# Designing an antibody against a Rhynchosporium protein related to serine proteinase inhibitor IA-2

Target, possibly one domain of the protein: MKFTIFSVLALATAALAVTTPQKSIIVSWPDNTPSHIITEAMDKIKAAGGMITHEYKLIQGFAAQCPVKFLQEFRITGTEWNMAVEEDQMVSINSGS

Starting antibody Fv, numbered sequentially along each chain: VH: EVQLQQSGAELVKAGASVKLSCPASGLTLRNHDMHWVKQRPEQGLEWIGRIFPALGLTKFDPKFQGKATITADTSSNTAYLQLSSLTSEDTAVYYCAREKKGSFEYWGQGTTLTVSS VL: DIQMTQSSSSFSVSLGDRVTITCKATEDINNYVAWYQQKPGSAPRLLISGSSKLQTGVPSRFSGSGSGKDYTLSITSLQTEDVATYYCQQIYNSLTTFGGGTKLEIK

Modelled complex:
Amino acid sequence: MKFTIFSVLALATAALAVTTPQKSIIVSWPDNTPSHIITEAMDKIKAAGGMITHEYKLIQGFAAQCPVKFLQEFRITGTEWNMAVEEDQMVSINSGS
Amino acid sequence: EVQLQQSGAELVKAGASVKLSCPASGLTLRNHDMHWVKQRPEQGLEWIGRIFPALGLTKFDPKFQGKATITADTSSNTAYLQLSSLTSEDTAVYYCAREKKGSFEYWGQGTTLTVSS
Amino acid sequence: DIQMTQSSSSFSVSLGDRVTITCKATEDINNYVAWYQQKPGSAPRLLISGSSKLQTGVPSRFSGSGSGKDYTLSITSLQTEDVATYYCQQIYNSLTTFGGGTKLEIK
């Protein structure tokens, strides 16, 4: 039902919007990282067409939807600051991982 | 080796615009912040702004907002600084620099801009 | 805006001296300080990052220290090639700023 509704809307409005594939990620830094490094990382994700879904208060980091095409480049930008990126994985119910 | 080979000296009339270039060799600009710095004769260093070339994402010191435009072309591995409505206050050497962990590790040789009346 | 103040614009120094150049920030910048050397006609050269991390190829007579708002660049046993202007830079926030510079001159 929801899939059918999305398919109809996409067919009816196919010329109106194109979304890039997104990946859910969790991004974090060491405790003493300057706050502007975190803010600038969020800005890069937004400029690339992603969105920030949650900003953590107790650790230096955030959760985001990041365009798949930008993810490798985003990881490179963070290496100098020891940025960690964790991607959501689909866990198979059958494998029980 | 790594070079930021800036364009040559410019002599430009007041009121005009100029576009300075900073092609890089031996390093990729696409995913590193590139900075521009102004130094007037016998004066200190002034940060103008930066760009993240892959996204065209810029940030400027407020005193250069409206004066300076920073762009980059990742296919030619070149950063650019454009200055508009030139005055004698814009006569300076302009440096490009590539950041590494906030510090400016690589600098171009500088481009001397002279603004004539 | 974080401003960086180098209180002395110039020093008259002698070869072999220990020279200390100071830089004061308007806010605590948590050691996010870089130091540059600039000789006439040349681009600045990064000497020290992170308040105290000496860059590759920089002589060991250079050192940096400090905390909070107050930072120093020290040169032990000054050499002829150390005659230059020295700048501090805060890299703590997105609007990086330089100090006004301190020029070393031989007596």

All structures and binding effects here are model predictions, and experiments might show something different.

## CDR-H2 and the light-chain loops

Problem: What does heavy-chain Leu55→Val + Gly56→Ser in CDR-H2, with light-chain Tyr32→Phe in CDR-L1, do to the starting design?

Solution: The variant is predicted to bind better and becomes the current lead, the basis for further substitutions. Val55 keeps hydrophobic contact with target Ala47, Ala48 and Phe70 but leaves Lys44; Ser56, like glycine, makes no steady contact. Phe32 still lies against target Pro34 and Trp81, without tyrosine's hydrogen bond to the Asn32 backbone. These nonpolar pairings look suitable, but no substitution can be credited individually.

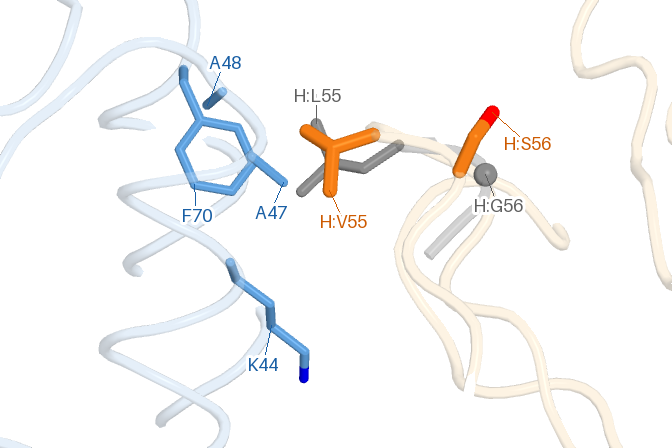
Heavy-chain Leu55→Val + Gly56→Ser near target Lys44, Ala47, Ala48 and Phe70, with old side chains gray, new ones orange and target residues blue. Only one of the repeated predictions is pictured each time, with dashes for its possible hydrogen bonds; the text follows the consensus of the predictions, so the two can differ.

Problem: How does heavy-chain Arg50→Gly in CDR-H2 fare with light-chain Ser94→Tyr in CDR-L3?

Solution: Predicted binding is greatly reduced, and the model cannot place the antibody reliably. Glycine cannot replace arginine's salt bridge to target Glu40, and tyrosine may crowd target His36, where serine rested. Both are dropped.

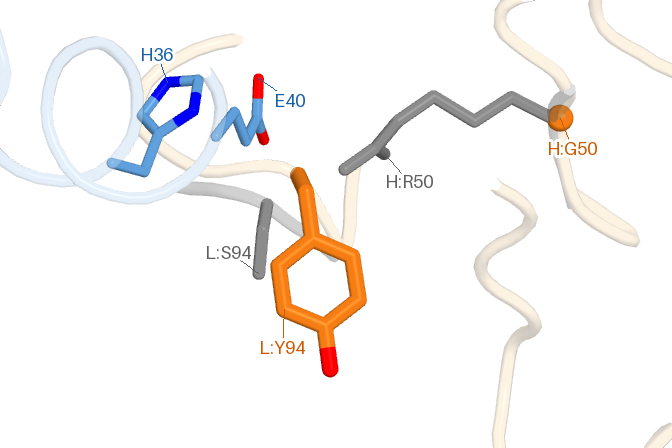
Heavy-chain Arg50→Gly and light-chain Ser94→Tyr, laid onto the earlier pose, near target His36 and Glu40.

Problem: What follows from heavy-chain Phe52→Glu in CDR-H2?

Solution: The predicted effect is strongly negative, and no dependable pose emerges. Phenylalanine sits against target Lys44, Phe70 and Thr77, and stays. Glutamate probably sacrifices that packing and puts charge into a largely nonpolar site.

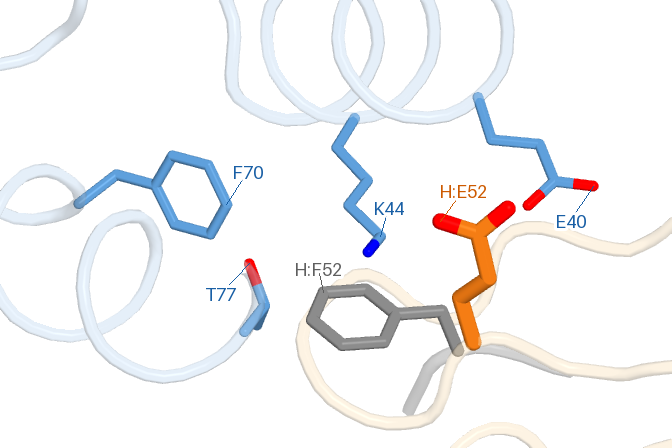
Heavy-chain Phe52→Glu near target Glu40, Lys44, Phe70 and Thr77.

Problem: What about light-chain Asn30→Arg + Tyr92→Gly, in CDR-L1 and CDR-L3?

Solution: The pair is predicted to be beneficial and joins the current lead. Arg30 grazes target Asn32, Thr33 and Pro34, where asparagine had no steady contact. Gly92 keeps the backbone hydrogen bond to target His36. These small changes do not clearly explain the gain.

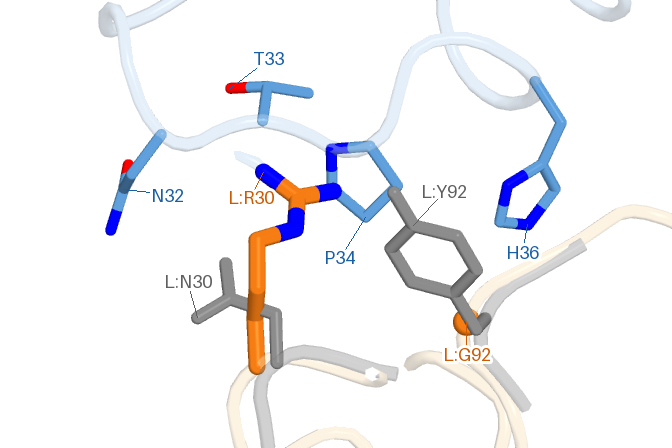
Light-chain Asn30→Arg + Tyr92→Gly near target Asn32, Thr33, Pro34 and His36.

Problem: Does light-chain Asn93→Ser in CDR-L3 matter?

Solution: Predicted binding is essentially unchanged, so asparagine stays. Both small polar residues only brush target His36.

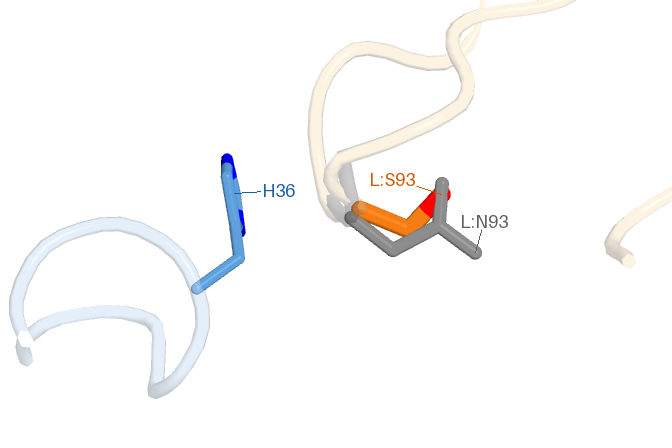
Light-chain Asn93→Ser beside target His36.

## The heavy-chain loops and CDR-L3

Problem: What does heavy-chain Asn31→Val do in CDR-H1?

Solution: This variant is predicted to bind better and becomes the current lead. Asparagine only skimmed target Ile76 and Thr77, whereas valine settles against Glu73 and Ile76. Its branched hydrocarbon probably suits this helix face better than an amide.

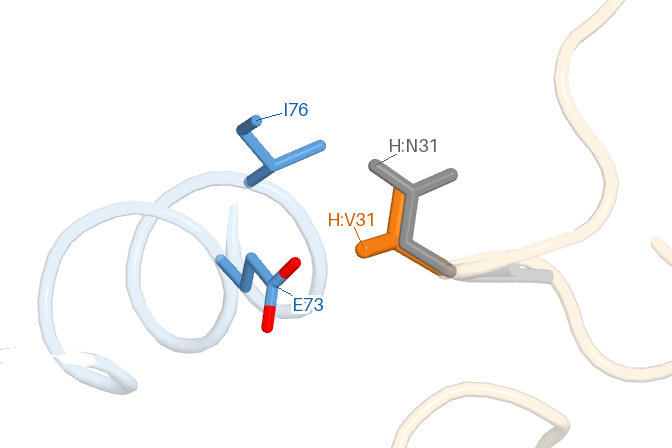
Heavy-chain Asn31→Val beside target Glu73 and Ile76.

Problem: How does heavy-chain Glu99→Gln in CDR-H3 combine with light-chain Gly92→Pro?

Solution: The combination is predicted to be strongly deleterious and is discarded. Gln99 grazes target Glu80, where glutamate had no steady contact. Pro92 keeps the backbone bond to target His36, and light-chain Ile91 gains one, but light-chain Ser94 loses its contact there. Proline may distort the loop, or Glu99 may support the antibody's own structure.

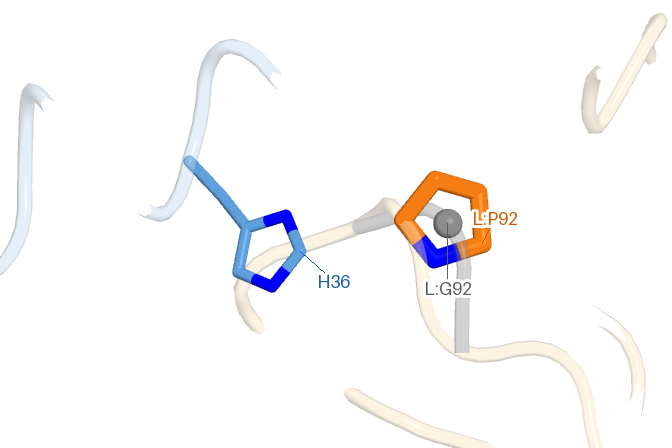
Light-chain Gly92→Pro beside target His36.

Problem: What happens with heavy-chain Leu57→Phe in CDR-H2?

Solution: Predicted binding is reduced, so leucine remains. The ring keeps leucine's contacts with target Asp43 and Lys44 and adds Glu40, while heavy-chain Asp33 no longer sits close to that like charge. The contacts do not explain the loss; an aromatic ring may fit this charged surface poorly.

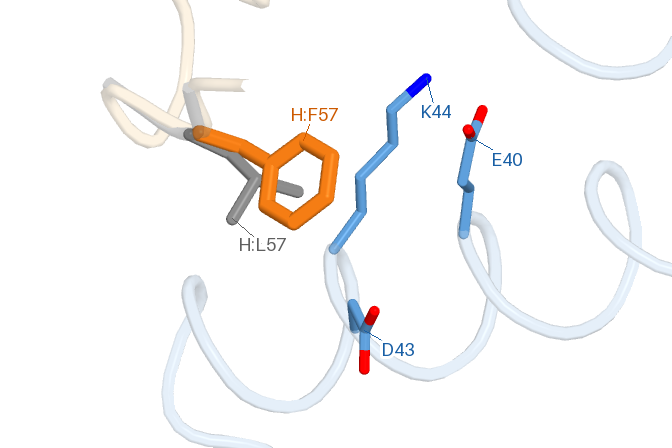
Heavy-chain Leu57→Phe near target Glu40, Asp43 and Lys44.

Problem: What comes of heavy-chain Lys101→Tyr in CDR-H3 with light-chain Ser94→Leu?

Solution: The variant is predicted to bind far worse and is set aside. Tyr101 retains packing and a backbone hydrogen bond with target Glu80, but loses Trp81 and a positive charge. Leu94 adds target Glu40 to serine's His36 contact, putting hydrocarbon beside an acid. Either could be costly.

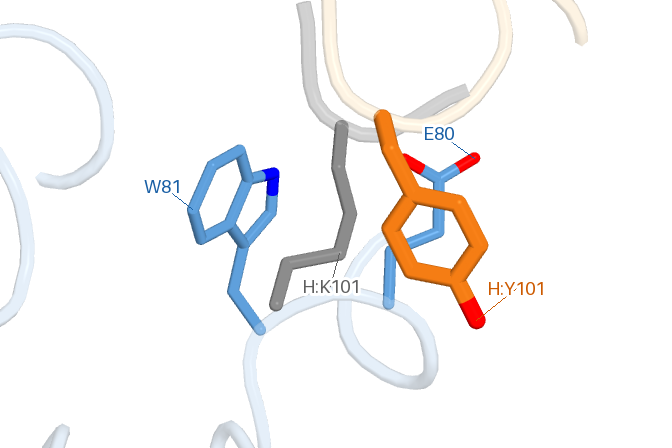
Heavy-chain Lys101→Tyr near target Glu80 and Trp81.

Problem: How does heavy-chain Val31→Arg + Ala54→Asn + Lys101→Ser, spanning all three CDRs, fare?

Solution: The predicted effect is negative, and none is kept. Arg31 retains valine's contacts and adds a salt bridge to target Glu73. Asn54 presses on target Phe70, which alanine only brushed. Ser101 keeps target Trp81 and trades packing on Glu80 for another hydrogen bond. The new bonds may not repay the burial of polar groups or the loss of lysine.

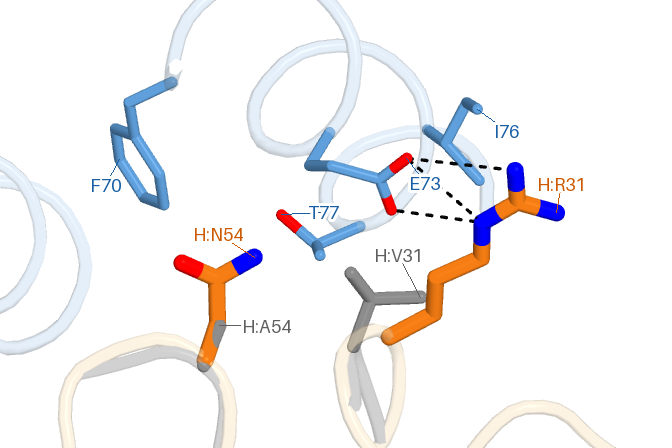
Heavy-chain Val31→Arg + Ala54→Asn near target Phe70, Glu73, Ile76 and Thr77.

Problem: What is the effect of heavy-chain Asp33→Asn + Arg50→Leu, in CDR-H1 and CDR-H2?

Solution: Predicted binding is sharply reduced, and the current lead stands. Asn33 removes a like charge near target Glu40, but Leu50 loses the salt bridge to it. Heavy-chain Glu99 now approaches that acid, and the light chain loses contacts with target His36 and Trp81. A new bridge from heavy-chain Lys59 to target Asp43 apparently cannot compensate. Both variants lacking Arg50 suggest it is an anchor, though neither isolates it.

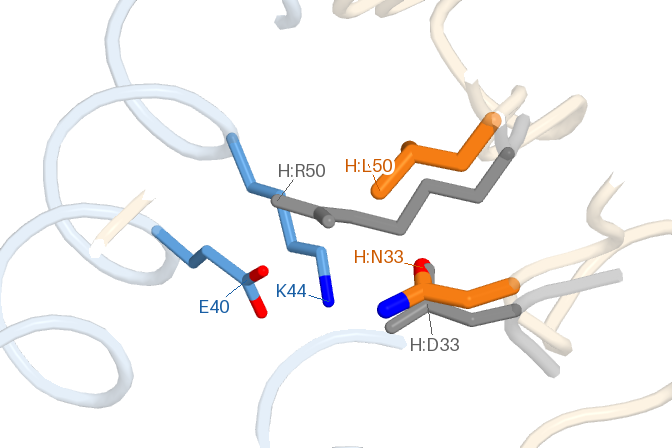
Heavy-chain Asp33→Asn + Arg50→Leu near target Glu40 and Lys44.

Problem: What about heavy-chain Arg30→Glu + Lys101→Tyr, in CDR-H1 and CDR-H3?

Solution: This pair is predicted to be highly deleterious and is dropped. Glu30 turns a salt bridge with target Glu73 into likely repulsion, and Tyr101 again loses target Trp81. Their shares of the loss cannot be separated.

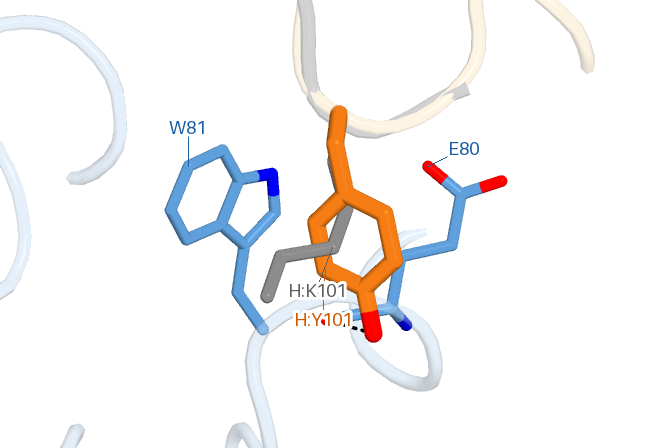
Heavy-chain Lys101→Tyr beside target Glu80 and Trp81.

## The light-chain loops

Problem: What does light-chain Val33→Leu + Gly92→Asn + Asn93→Ser do across CDR-L1 and CDR-L3?

Solution: The set is predicted to be neutral and is not adopted. Position 33 has no steady target contact either way. Positions 92 and 93, both backbone-bonded to target His36 in the current lead, now only graze it, but light-chain Ile91 gains such a bond, perhaps compensating. Heavy-chain Val55 also loses target Phe70.

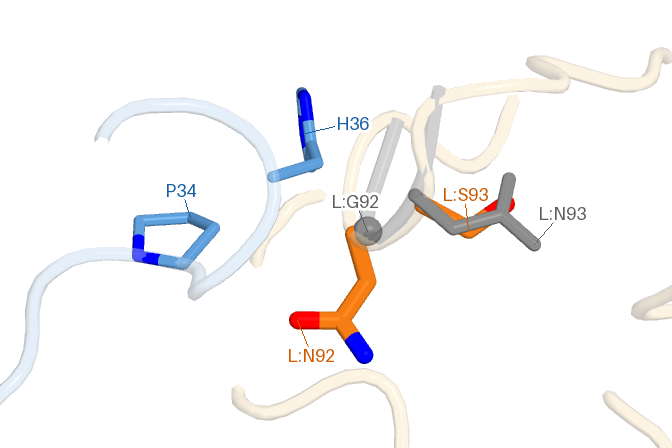
Light-chain Gly92→Asn + Asn93→Ser near target Pro34 and His36.

Problem: What if light-chain Gly92→Tyr restores the starting residue?

Solution: Predicted binding is about unchanged, and glycine stays. Either residue bonds to target His36 through its backbone, suggesting that glycine alone does not account for the earlier gain.

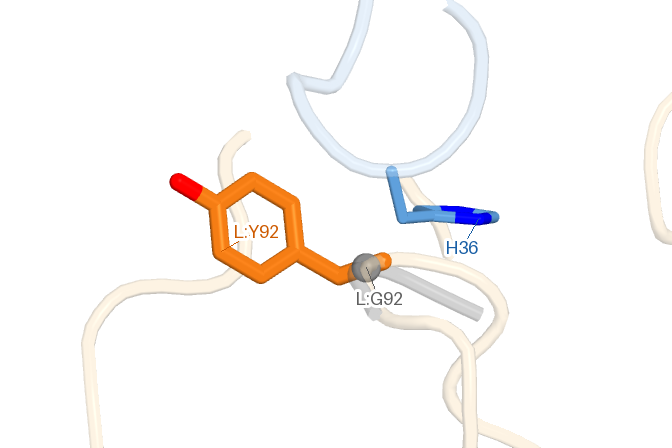
Light-chain Gly92→Tyr beside target His36.

Problem: How does light-chain Ser51→Ala + Gly92→Asn + Asn93→Ser, in CDR-L2 and CDR-L3, compare?

Solution: The predicted effect is negligible, leaving the current lead in place. Neither residue at 51 steadily touches the target, and backbone bonding to target His36 again shifts from light-chain positions 92 and 93 to Ile91.

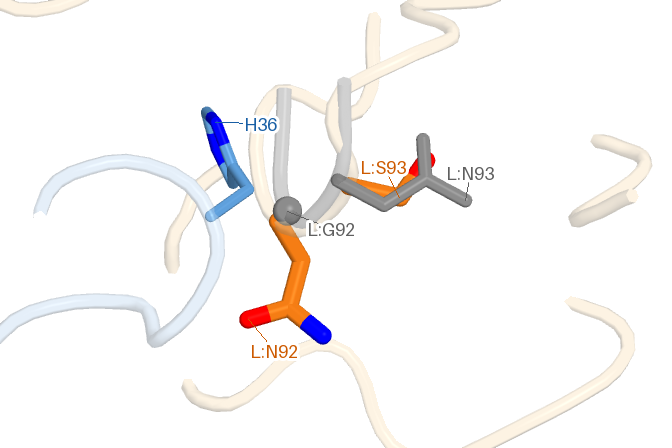
Light-chain Gly92→Asn + Asn93→Ser beside target His36.

Problem: What follows from light-chain Ser94→Thr?

Solution: The variant is predicted to bind about equally well, so serine is retained. Threonine exchanges packing on target His36 for a hydrogen bond to Glu40, apparently an even trade.

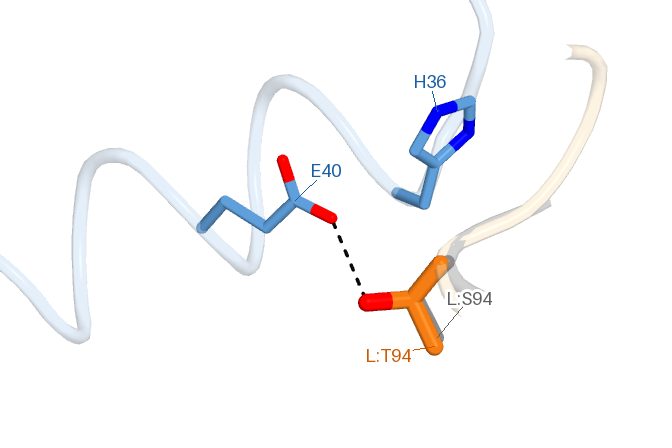
Light-chain Ser94→Thr near target His36 and Glu40.

Problem: And light-chain Arg30→Gln in CDR-L1?

Solution: The substitution is predicted to be neutral and is not kept. Glutamine gives up arginine's glancing contacts with target Asn32 through Ser35, so those contacts and the charge seem dispensable.

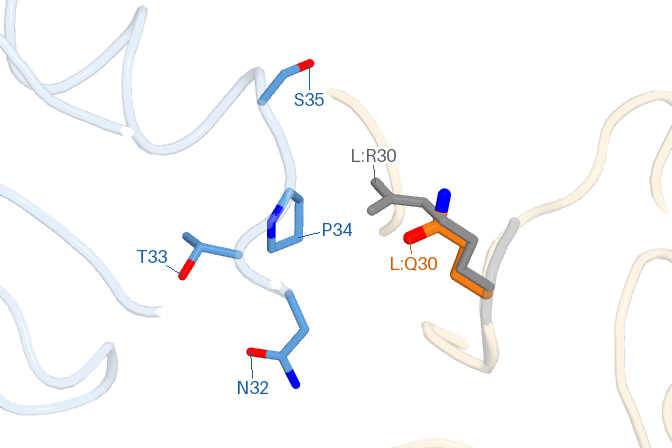
Light-chain Arg30→Gln near target Asn32, Thr33, Pro34 and Ser35.

## The whole interface

The best design carries heavy-chain Asn31→Val + Leu55→Val + Gly56→Ser and light-chain Asn30→Arg + Tyr32→Phe + Tyr92→Gly. It is predicted to bind far better than the start, with a confidently modelled interface.

Final sequence: VH: EVQLQQSGAELVKAGASVKLSCPASGLTLRVHDMHWVKQRPEQGLEWIGRIFPAVSLTKFDPKFQGKATITADTSSNTAYLQLSSLTSEDTAVYYCAREKKGSFEYWGQGTTLTVSS VL: DIQMTQSSSSFSVSLGDRVTITCKATEDIRNFVAWYQQKPGSAPRLLISGSSKLQTGVPSRFSGSGSGKDYTLSITSLQTEDVATYYCQQIGNSLTTFGGGTKLEIK

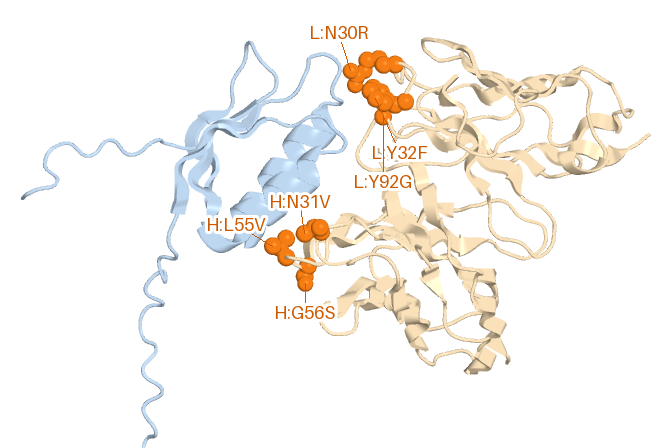
The final complex, with the target pale blue, the antibody pale orange and side chains that differ from the start as orange spheres.

The predictions favor a nonpolar heavy-chain patch against the target's helices: aromatic Phe52 on Lys44, Phe70 and Thr77, compact Val31 on Glu73 and Ile76, Val55 on Ala47, Ala48 and Phe70, and Leu57 on Asp43 and Lys44. They also favor keeping heavy-chain Arg50, Arg30 and Lys101 opposite target Glu40, Glu73 and Glu80 respectively, although these are only changed in combinations.

On the light chain, Phe32 covers target Pro34 and Trp81, while CDR-L3 holds His36 largely through its backbone. Position 92 accepts glycine, tyrosine or asparagine, and small polar residues suit 93 and 94.

The predictions argue against glutamate at heavy-chain 52 and phenylalanine at 57. With less certainty, they also disfavor an acid at heavy-chain 30, glutamine at 99 and tyrosine at 101, as well as proline at light-chain 92 and bulk at 94.